The binder, an antibody Fv, covered a patch of β-strands and adjoining loops on the response regulator SirA from Actinomycetota. This surface mixed exposed hydrophobic side chains with polar and charged ones. All structures and binding effects described here were predicted by computation, and none was measured.

Target sequence: MKEIDARGLLCPLPIINLGKAMSQCESGDELLLHSDDPATQSDLNAWSRMTGNTVNPITATSFLIVKK

Starting design: VH: EVQLLESGGGLVQPGGSLRLSCAASGFTFSSYYMSWVRQAPGKGLEWVSSIGRGRDATYYADSVKGRFTISRDNSKNTLYLQMNSLRAEDTAVYYCARDPDSYKDDPDGIAVWGQGTTVTVSS VL: QAVLTQPASLSASPGASASLTCTLRSGFNVRYSAIYWYQQKPGSPPQYLLRYLFDSYKQQGSGVPSRFSGSKDASANAGILLISGLQSEDEADYYCMILDSNDQVFGGGTKLTVL

Backbone model:
């Protein structure tokens, strides 16, 4: 399973890095995103609505992403 | 050594207010999400509220929304819970907890709980 | 319907293994939930035991012996806490927890008796 360590990066960089990784994924693929920018949850919620990918919180700063 | 020490519990009448404090030591307090979790006598654990680092997002259980306010003072390494309009069902031991989270200063941190402080809401 | 269901009690002999279940309600998929486990002894605060998402992504609490481990039963939609080599000090209440968005959701707890 692929992991993206975006801790220490300011939004929108974590979401941009996630999007690049997702372009290389197939439907149903899973990855972990680590991001501690305060805007991460809000940006992920918006991104999830736009793309259809699901976001599952694991900790306050780690998220399991499932590609639609 | 990571330590969390709650204080401010006591006996209060319904409709009253209390302010709980949680003194943190042994870690970079400002790097962690923090939570309050309560346990009524003889009952299980119930999450109350969480707060992100700094004064970021706050989150509340439906049972306390509008009555309780979580806050923190990172310069004093202290977490707070302001409890207003208290009800009998708020009677519990209130625990301060450090969420197991990966912030920049301690990305592999584990969950830690305080000893608890008792709140009794009774006429 | 409760989000997490745990049996109220479980008994096991010293030296045996205990398997504590945490069943997620329909609408939640155990594969996508990190299952947090806590131990609480009478008169004491809870202690963090472990978090289990996958074998490749899990965390053990500080000082928690390796005989405590997490797993999942996908067919039952359940998280599992396995305690092997049971000792008398393992007699305690055990709680599971998951994140539902920003909410922490606890199970009702299982009282483990070692006899």
């Amino acid at each position: 399973m692929k992991e993206i360590d975006a801790r220490g990066l300011l939004c929108p960089l974590p979401i941009i890095n996630l999007g690049k990784a997702m372009s290389q994924c197939e439907s149903g693929d899973e990855l972990l995103l680590h991001s501690d920018d305060p805007a991460t949850q809000s940006d992920l919620n918006a991104w999830s609505r736009m793309t259809g990918n699901t976001v599952n919180p694991i900790t306050a700063t780690s998220f399991l992403i499932v590609k639609k | 050594e990571v330590q969390l020490l709650e204080s401010g519990g006591g006996l209060v009448q319904p409709g009253g207010s209390l302010r709980l404090s949680c003194a943190a030591s042994g870690f970079t307090f400002s790097s962690y999400y923090m939570s309050w979790v309560r346990q009524a006598p003889g009952k299980g654990l119930e999450w109350v509220s969480s707060i992100g680092r700094g004064r970021d997002a706050t989150y509340y259980a439906d049972s306390v929304k509008g009555r309780f306010t979580i806050s923190r003072d990172n310069s004093k390494n202290t977490l707070y819970l302001q409890m207003n309009s208290l009800r009998a069902e708020d009677t519990a031991v209130y625990y301060c907890a450090r969420d197991p989270d990966s912030y920049k200063d301690d990305p592999d941190g584990i969950a830690v709980w305080g000893q608890g402080t008792t709140v009794t809401v009774s006429s | 319907q409760a989000v997490l269901t745990q049996p109220a009690s479980l008994s096991a002999s010293p030296g045996a293994s205990a398997s504590l279940t945490c069943t997620l309600r329909s609408g939640f998929n155990v594969r996508y939930s990190a299952i947090y486990w806590y131990q609480q002894k009478p008169g004491s605060p809870p202690q963090y035991l472990l978090r289990y998402l996958f074998d490749s992504y899990k965390q053990q609490g500080s000082g928690v012996p390796s005989r405590f481990s997490g797993s999942k039963d996908a067919s039952a939609n359940a998280g599992i806490l396995l305690i092997s080599g049971l000792q008398s000090e393992d007699e305690a209440d055990y709680y599971c927890m998951i994140l539902d968005s920003n909410d922490q959701v606890f199970g009702g707890g299982t009282k483990l008796t070692v006899l």

Residues were numbered sequentially along each chain, without an antibody numbering scheme.

In step 1, light-chain L99Y left predicted affinity about level with the starting design. In CDR-L3, tyrosine lay against target Pro57, Ile58 and Thr59, as leucine had, and heavy-chain Tyr103 gained contact with target His34. The ring apparently fitted without adding much, and leucine stayed.

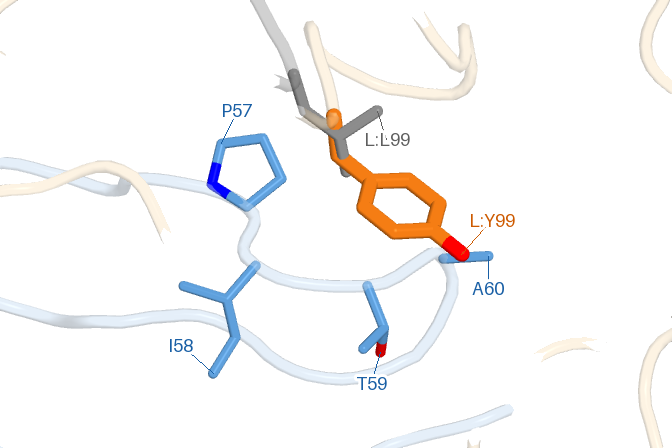
Light-chain L99Y, with the old side chain in gray, the new one in orange, and target Pro57, Ile58, Thr59 and Ala60 in blue. The close-ups each come from a single predicted structure, whose polar contacts are dashed; a bond that most other predictions lack is treated as absent in the text.

The computed affinity conferred by light-chain Y32T in step 2 trailed far behind that of the working design. The CDR-L1 tyrosine had covered target Asn56, Leu64 and Val66, whereas the variant could not be placed reliably. Threonine was probably too short to span this patch and was dropped.

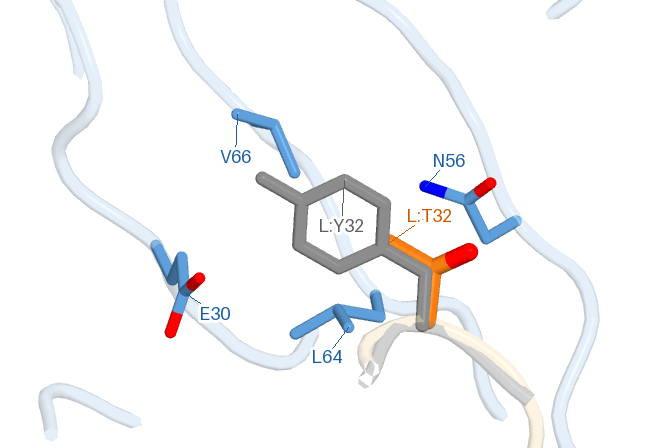
Light-chain Y32T, laid onto the earlier design's pose, near target Asn56, Leu64 and Val66.

Step 3 evaluated light-chain L99T, and the prediction was strongly unfavorable. Leucine's contacts with target Pro57, Ile58 and Thr59 gave way to an uncertain binding mode. A small, polar, β-branched residue seemed unable to fill the space, and leucine remained.

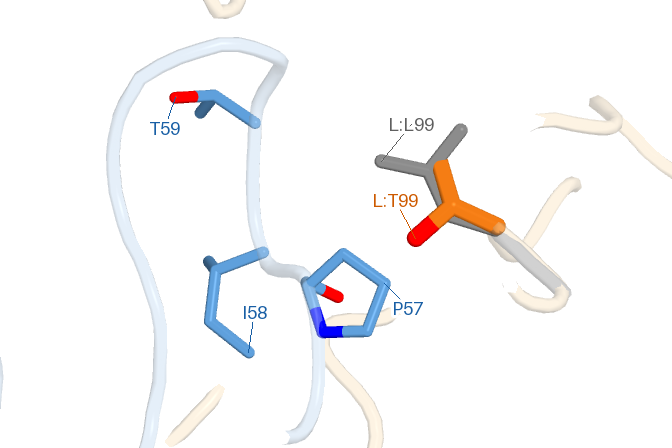
Light-chain L99T, superposed on the earlier design's pose, beside target Pro57, Ile58 and Thr59.

Given light-chain A34V in step 4, the binder was expected to bind far worse. The CDR-L1 alanine had rested on target Ile58, and no dependable complex emerged with valine. Two extra methyl groups may have crowded a close fit, and alanine was kept.

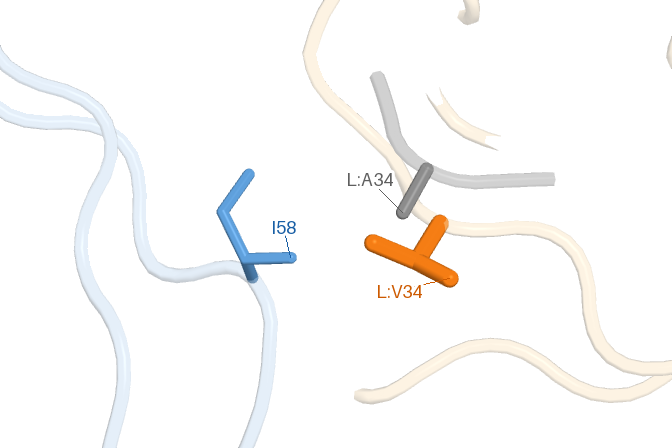
Light-chain A34V beside target Ile58.

Step 5 modified the binder through light-chain Y32R, and modelled affinity held roughly steady. Arginine covered target Asn56, Leu64 and Val66 as tyrosine had, while heavy-chain Tyr103 picked up target His34. Arginine's long aliphatic stem plausibly supplied the reach that threonine lacked, but the substitution was not carried forward.

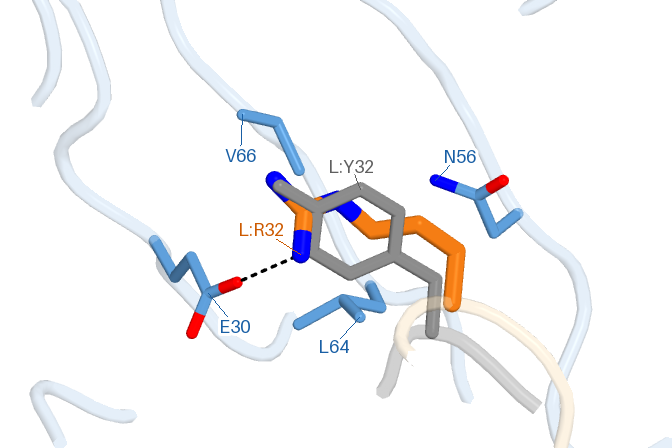
Light-chain Y32R with target Glu30, Asn56, Leu64 and Val66.

With light-chain F54R in step 6, predicted affinity improved over the working design. This CDR-L2 position exchanged nonpolar contacts with target Met1 and Leu64 for a salt bridge to target Glu30. Elsewhere, light-chain Ser101 met target Gln41, and light-chain Leu99 lost contact with target Ile58. Charge pairing appeared to be worth more here than the phenyl ring, and the variant became the working design.

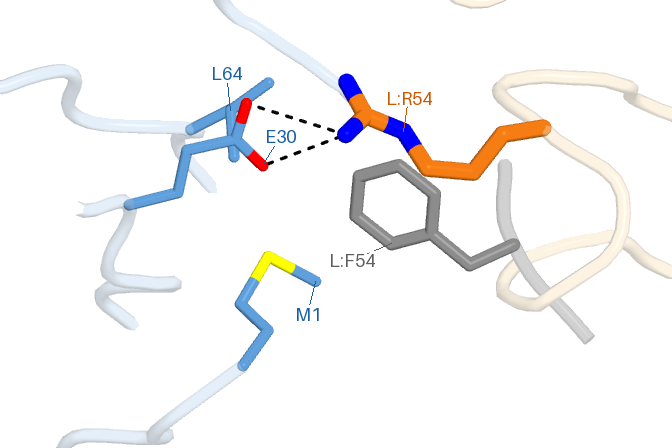
Light-chain F54R with target Met1, Glu30 and Leu64.

In step 7, the computed affinity conferred by light-chain L99Y exceeded that of the new working design. Leucine now reached only target Pro57 and Thr59, while tyrosine also covered Ile58 and Ala60. Restoring the lost contact may explain why a substitution that was neutral in step 1 helped in this background. It was carried forward.

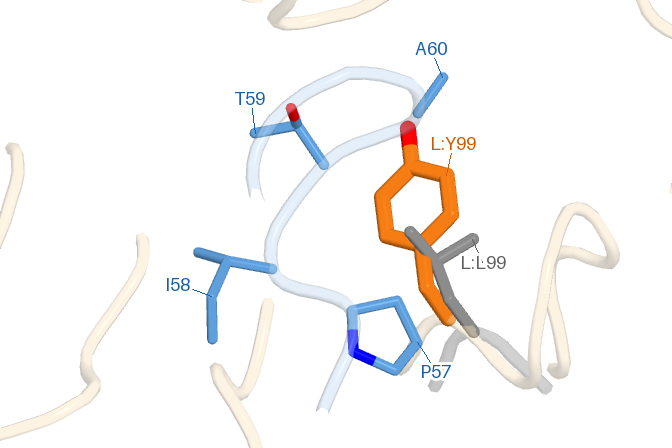
Light-chain L99Y against target Pro57, Ile58, Thr59 and Ala60.

Step 8 assessed heavy-chain K104Y together with light-chain R31K and Y36Q, and the predicted effect was unfavorable. In CDR-H3, heavy-chain Lys104 had lain along target Arg7 and hydrogen-bonded to its backbone, but tyrosine only grazed it. In CDR-L1, light-chain position 31 lost a marginal contact with target Glu30, and position 36 traded a hydrogen bond to the target Ile58 backbone for a faint touch. Either lost bond could have mattered, but the effects were not separated. None of the three substitutions was kept.

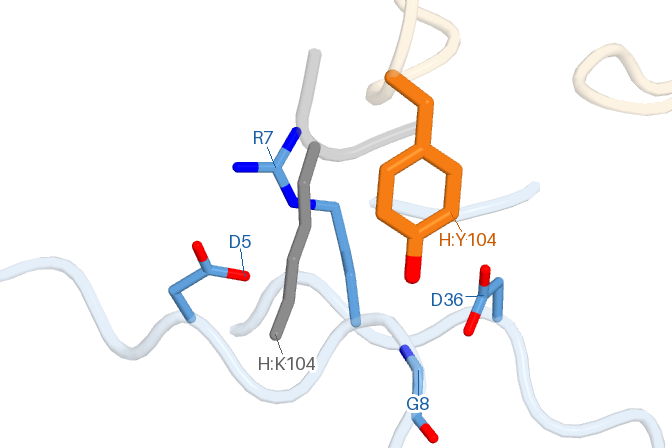
Heavy-chain K104Y near target Asp5, Arg7, Gly8 and Asp36.

Step 9 altered the binder through light-chain Y99I, and modelled affinity fell sharply. Isoleucine held target Pro57 and Thr59 but gave up Ile58 and Ala60. Leucine had made the same reduced contacts, so β-branching may have added to the cost of a shorter reach. Tyrosine stayed.

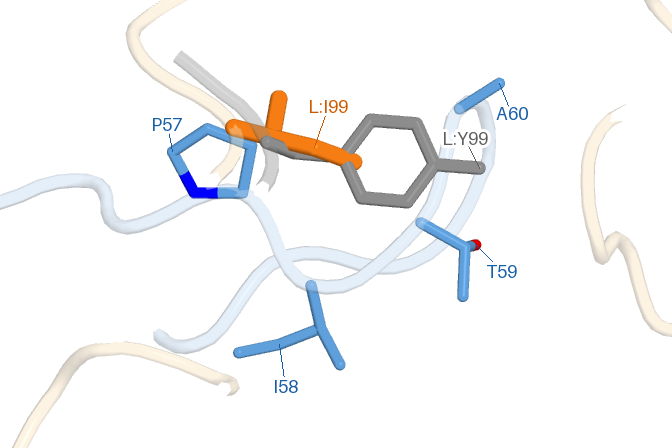
Light-chain Y99I beside target Pro57, Ile58, Thr59 and Ala60.

With heavy-chain Y33L, R53E and Y103P in step 10, predicted affinity was greatly diminished. In the heavy chain, Tyr33 of CDR-H1 had hydrogen-bonded to the target Asp36 backbone and covered target Ala60 and Thr61. Arg53 of CDR-H2 had formed a salt bridge with target Asp36, and Tyr103 of CDR-H3 had brushed target Arg7, Gly8 and Asp36. The variant had no well-defined placement and was discarded. Repulsion between the new glutamate and target Asp36 was plausible, although no single substitution could be blamed.

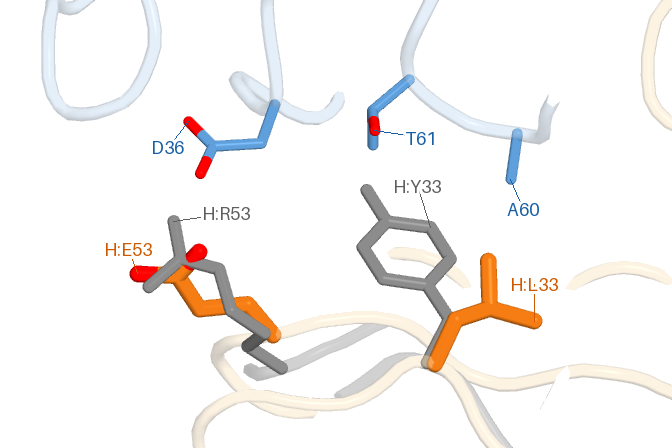
Heavy-chain Y33L and R53E, laid onto the earlier design's pose, with target Asp36, Ala60 and Thr61.

The expected affinity with heavy-chain A57K in step 11 lay far below that of the working design. Both alanine and lysine at this CDR-H2 position touched target Pro38, so the contacts did not explain the loss. Alanine was retained.

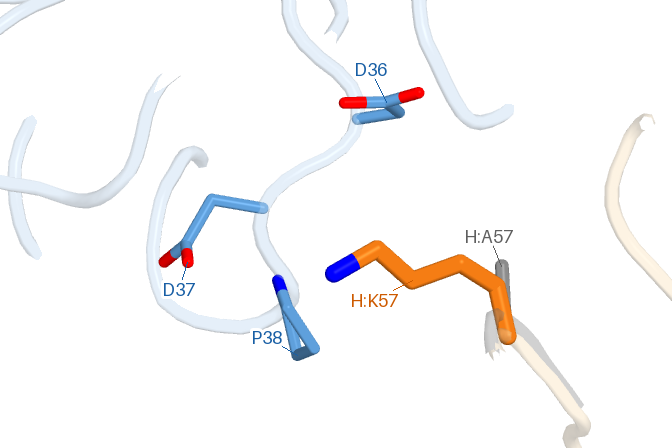
Heavy-chain A57K, with the old binder laid onto the new pose, near target Asp36, Asp37 and Pro38.

Light-chain Y99T was evaluated in step 12, and the computed effect was strongly unfavorable. Tyrosine had spanned target Pro57 through Ala60, whereas threonine yielded no trustworthy arrangement and was set aside. As in steps 3 and 9, a β-branched residue seemed ill suited to this position.

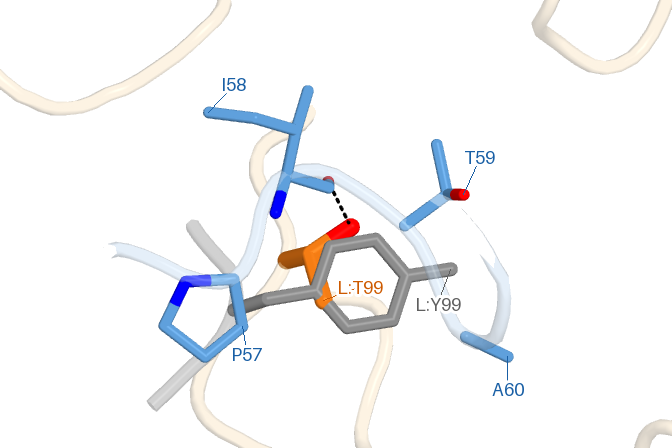
Light-chain Y99T with target Pro57, Ile58, Thr59 and Ala60.

Given heavy-chain D101A in step 13, the binder was predicted to bind worse. The CDR-H3 aspartate had contacted target Thr59 and hydrogen-bonded to both the backbone and side chain of target Thr61. Alanine touched only target Ala60, and heavy-chain Arg53 also lost its packing against target Asp36. Removing the carboxylate's hydrogen bonds probably accounted for the decline, and aspartate was kept.

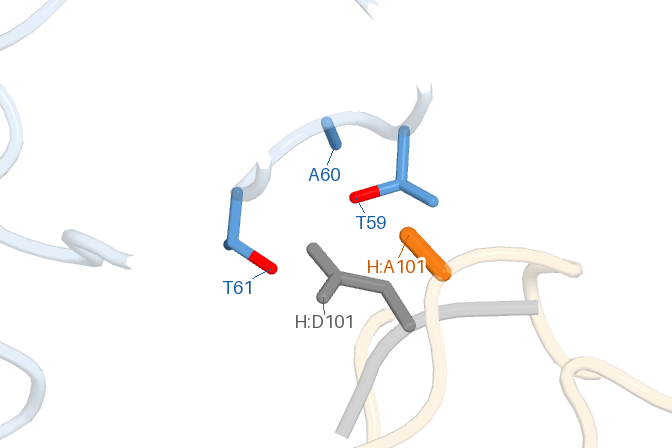
Heavy-chain D101A beside target Thr59, Ala60 and Thr61.

Step 14 changed the binder through light-chain R51Q, and modelled affinity stayed about the same. This framework arginine had only skimmed target Thr59, and glutamine made no persistent contact. The position appeared peripheral, and the working design was unchanged.

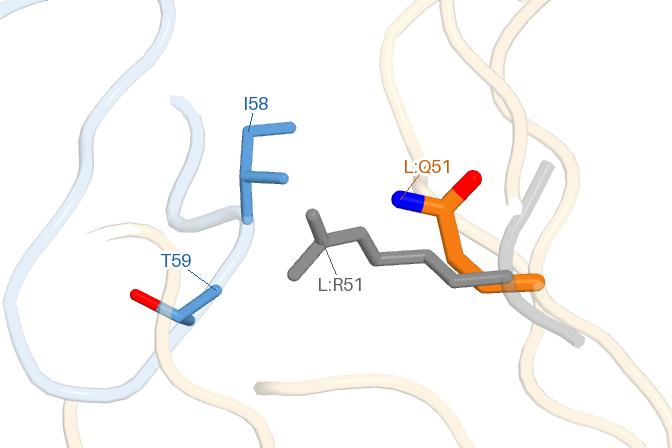
Light-chain R51Q near target Ile58 and Thr59.

With heavy-chain D99E and K104P plus light-chain R54K in step 15, predicted affinity improved greatly. Heavy-chain position 99, previously without stable contact, now grazed target Ala60. Heavy-chain position 104 gave up its packing and backbone hydrogen bond at target Arg7 to rest on target His34, while light-chain Lys54 preserved the salt bridge to target Glu30. In addition, heavy-chain Tyr103 gained a hydrogen bond to target Thr61, and heavy-chain Asp105 formed a salt bridge with target Arg7. These changes suggested a better-fitting CDR-H3 conformation, but no variant isolated the cause. All three substitutions entered the working design.

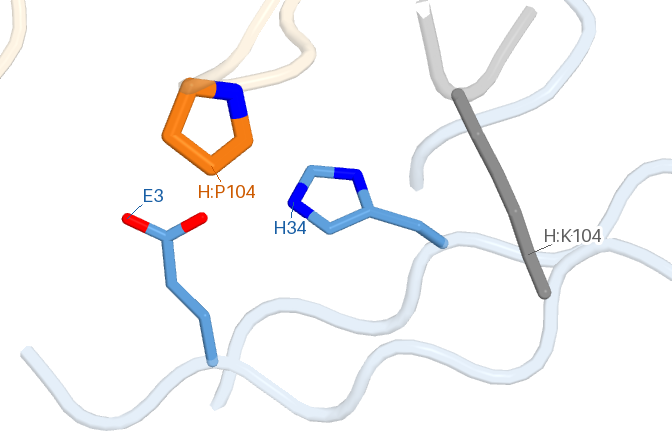
Heavy-chain K104P, with the old binder superposed on the new pose, near target Glu3 and His34.

The computed affinity conferred by light-chain Y32F in step 16 roughly equalled that of the working design. Both rings covered target Asn56, Leu64 and Val66, suggesting that the hydroxyl contributed little. Tyrosine was retained.

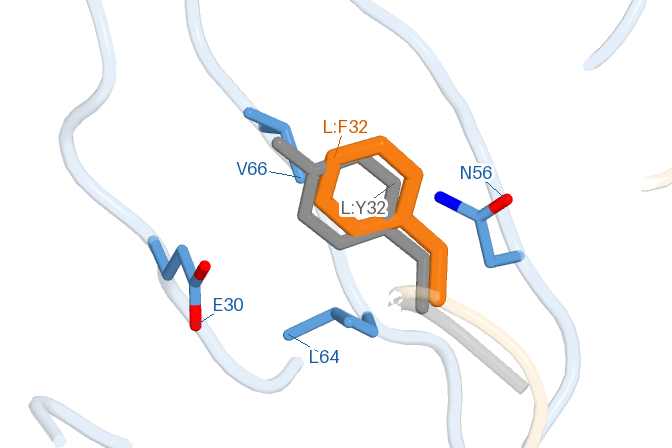
Light-chain Y32F with target Glu30, Asn56, Leu64 and Val66.

The best design overall was that of step 15, which was predicted to bind far better than the start. It carried heavy-chain D99E and K104P and light-chain F54K and L99Y.

Final design: VH: EVQLLESGGGLVQPGGSLRLSCAASGFTFSSYYMSWVRQAPGKGLEWVSSIGRGRDATYYADSVKGRFTISRDNSKNTLYLQMNSLRAEDTAVYYCAREPDSYPDDPDGIAVWGQGTTVTVSS VL: QAVLTQPASLSASPGASASLTCTLRSGFNVRYSAIYWYQQKPGSPPQYLLRYLKDSYKQQGSGVPSRFSGSKDASANAGILLISGLQSEDEADYYCMIYDSNDQVFGGGTKLTVL

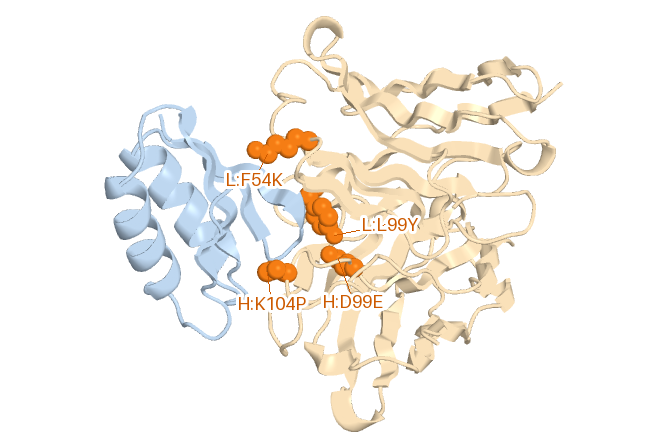
The whole final complex, with the target in pale blue, the binder in pale orange, and side chains that differ from the start as orange spheres.

Taken together, the predictions favored close light-chain packing around target Ile58: tyrosine at position 99, a small alanine at 34, and Leu53 alongside, with Tyr36 bonding to the target backbone. Over target Asn56, Leu64 and Val66, they favored an aromatic or long side chain at light-chain position 32. Opposite target Glu30, they preferred a positive charge at light-chain position 54.

In the heavy chain, the predictions favored keeping Ala57 and Asp101. With support only from combined substitutions, they also favored heavy-chain Tyr33 over target Ala60 and Thr61, heavy-chain Arg53 facing target Asp36, and a CDR-H3 that set its Tyr103 and Pro104 on target His34 and its Asp105 beside target Arg7. They argued against threonine or isoleucine at light-chain position 99, threonine at light-chain 32, valine at light-chain 34, lysine at heavy-chain 57 and alanine at heavy-chain 101.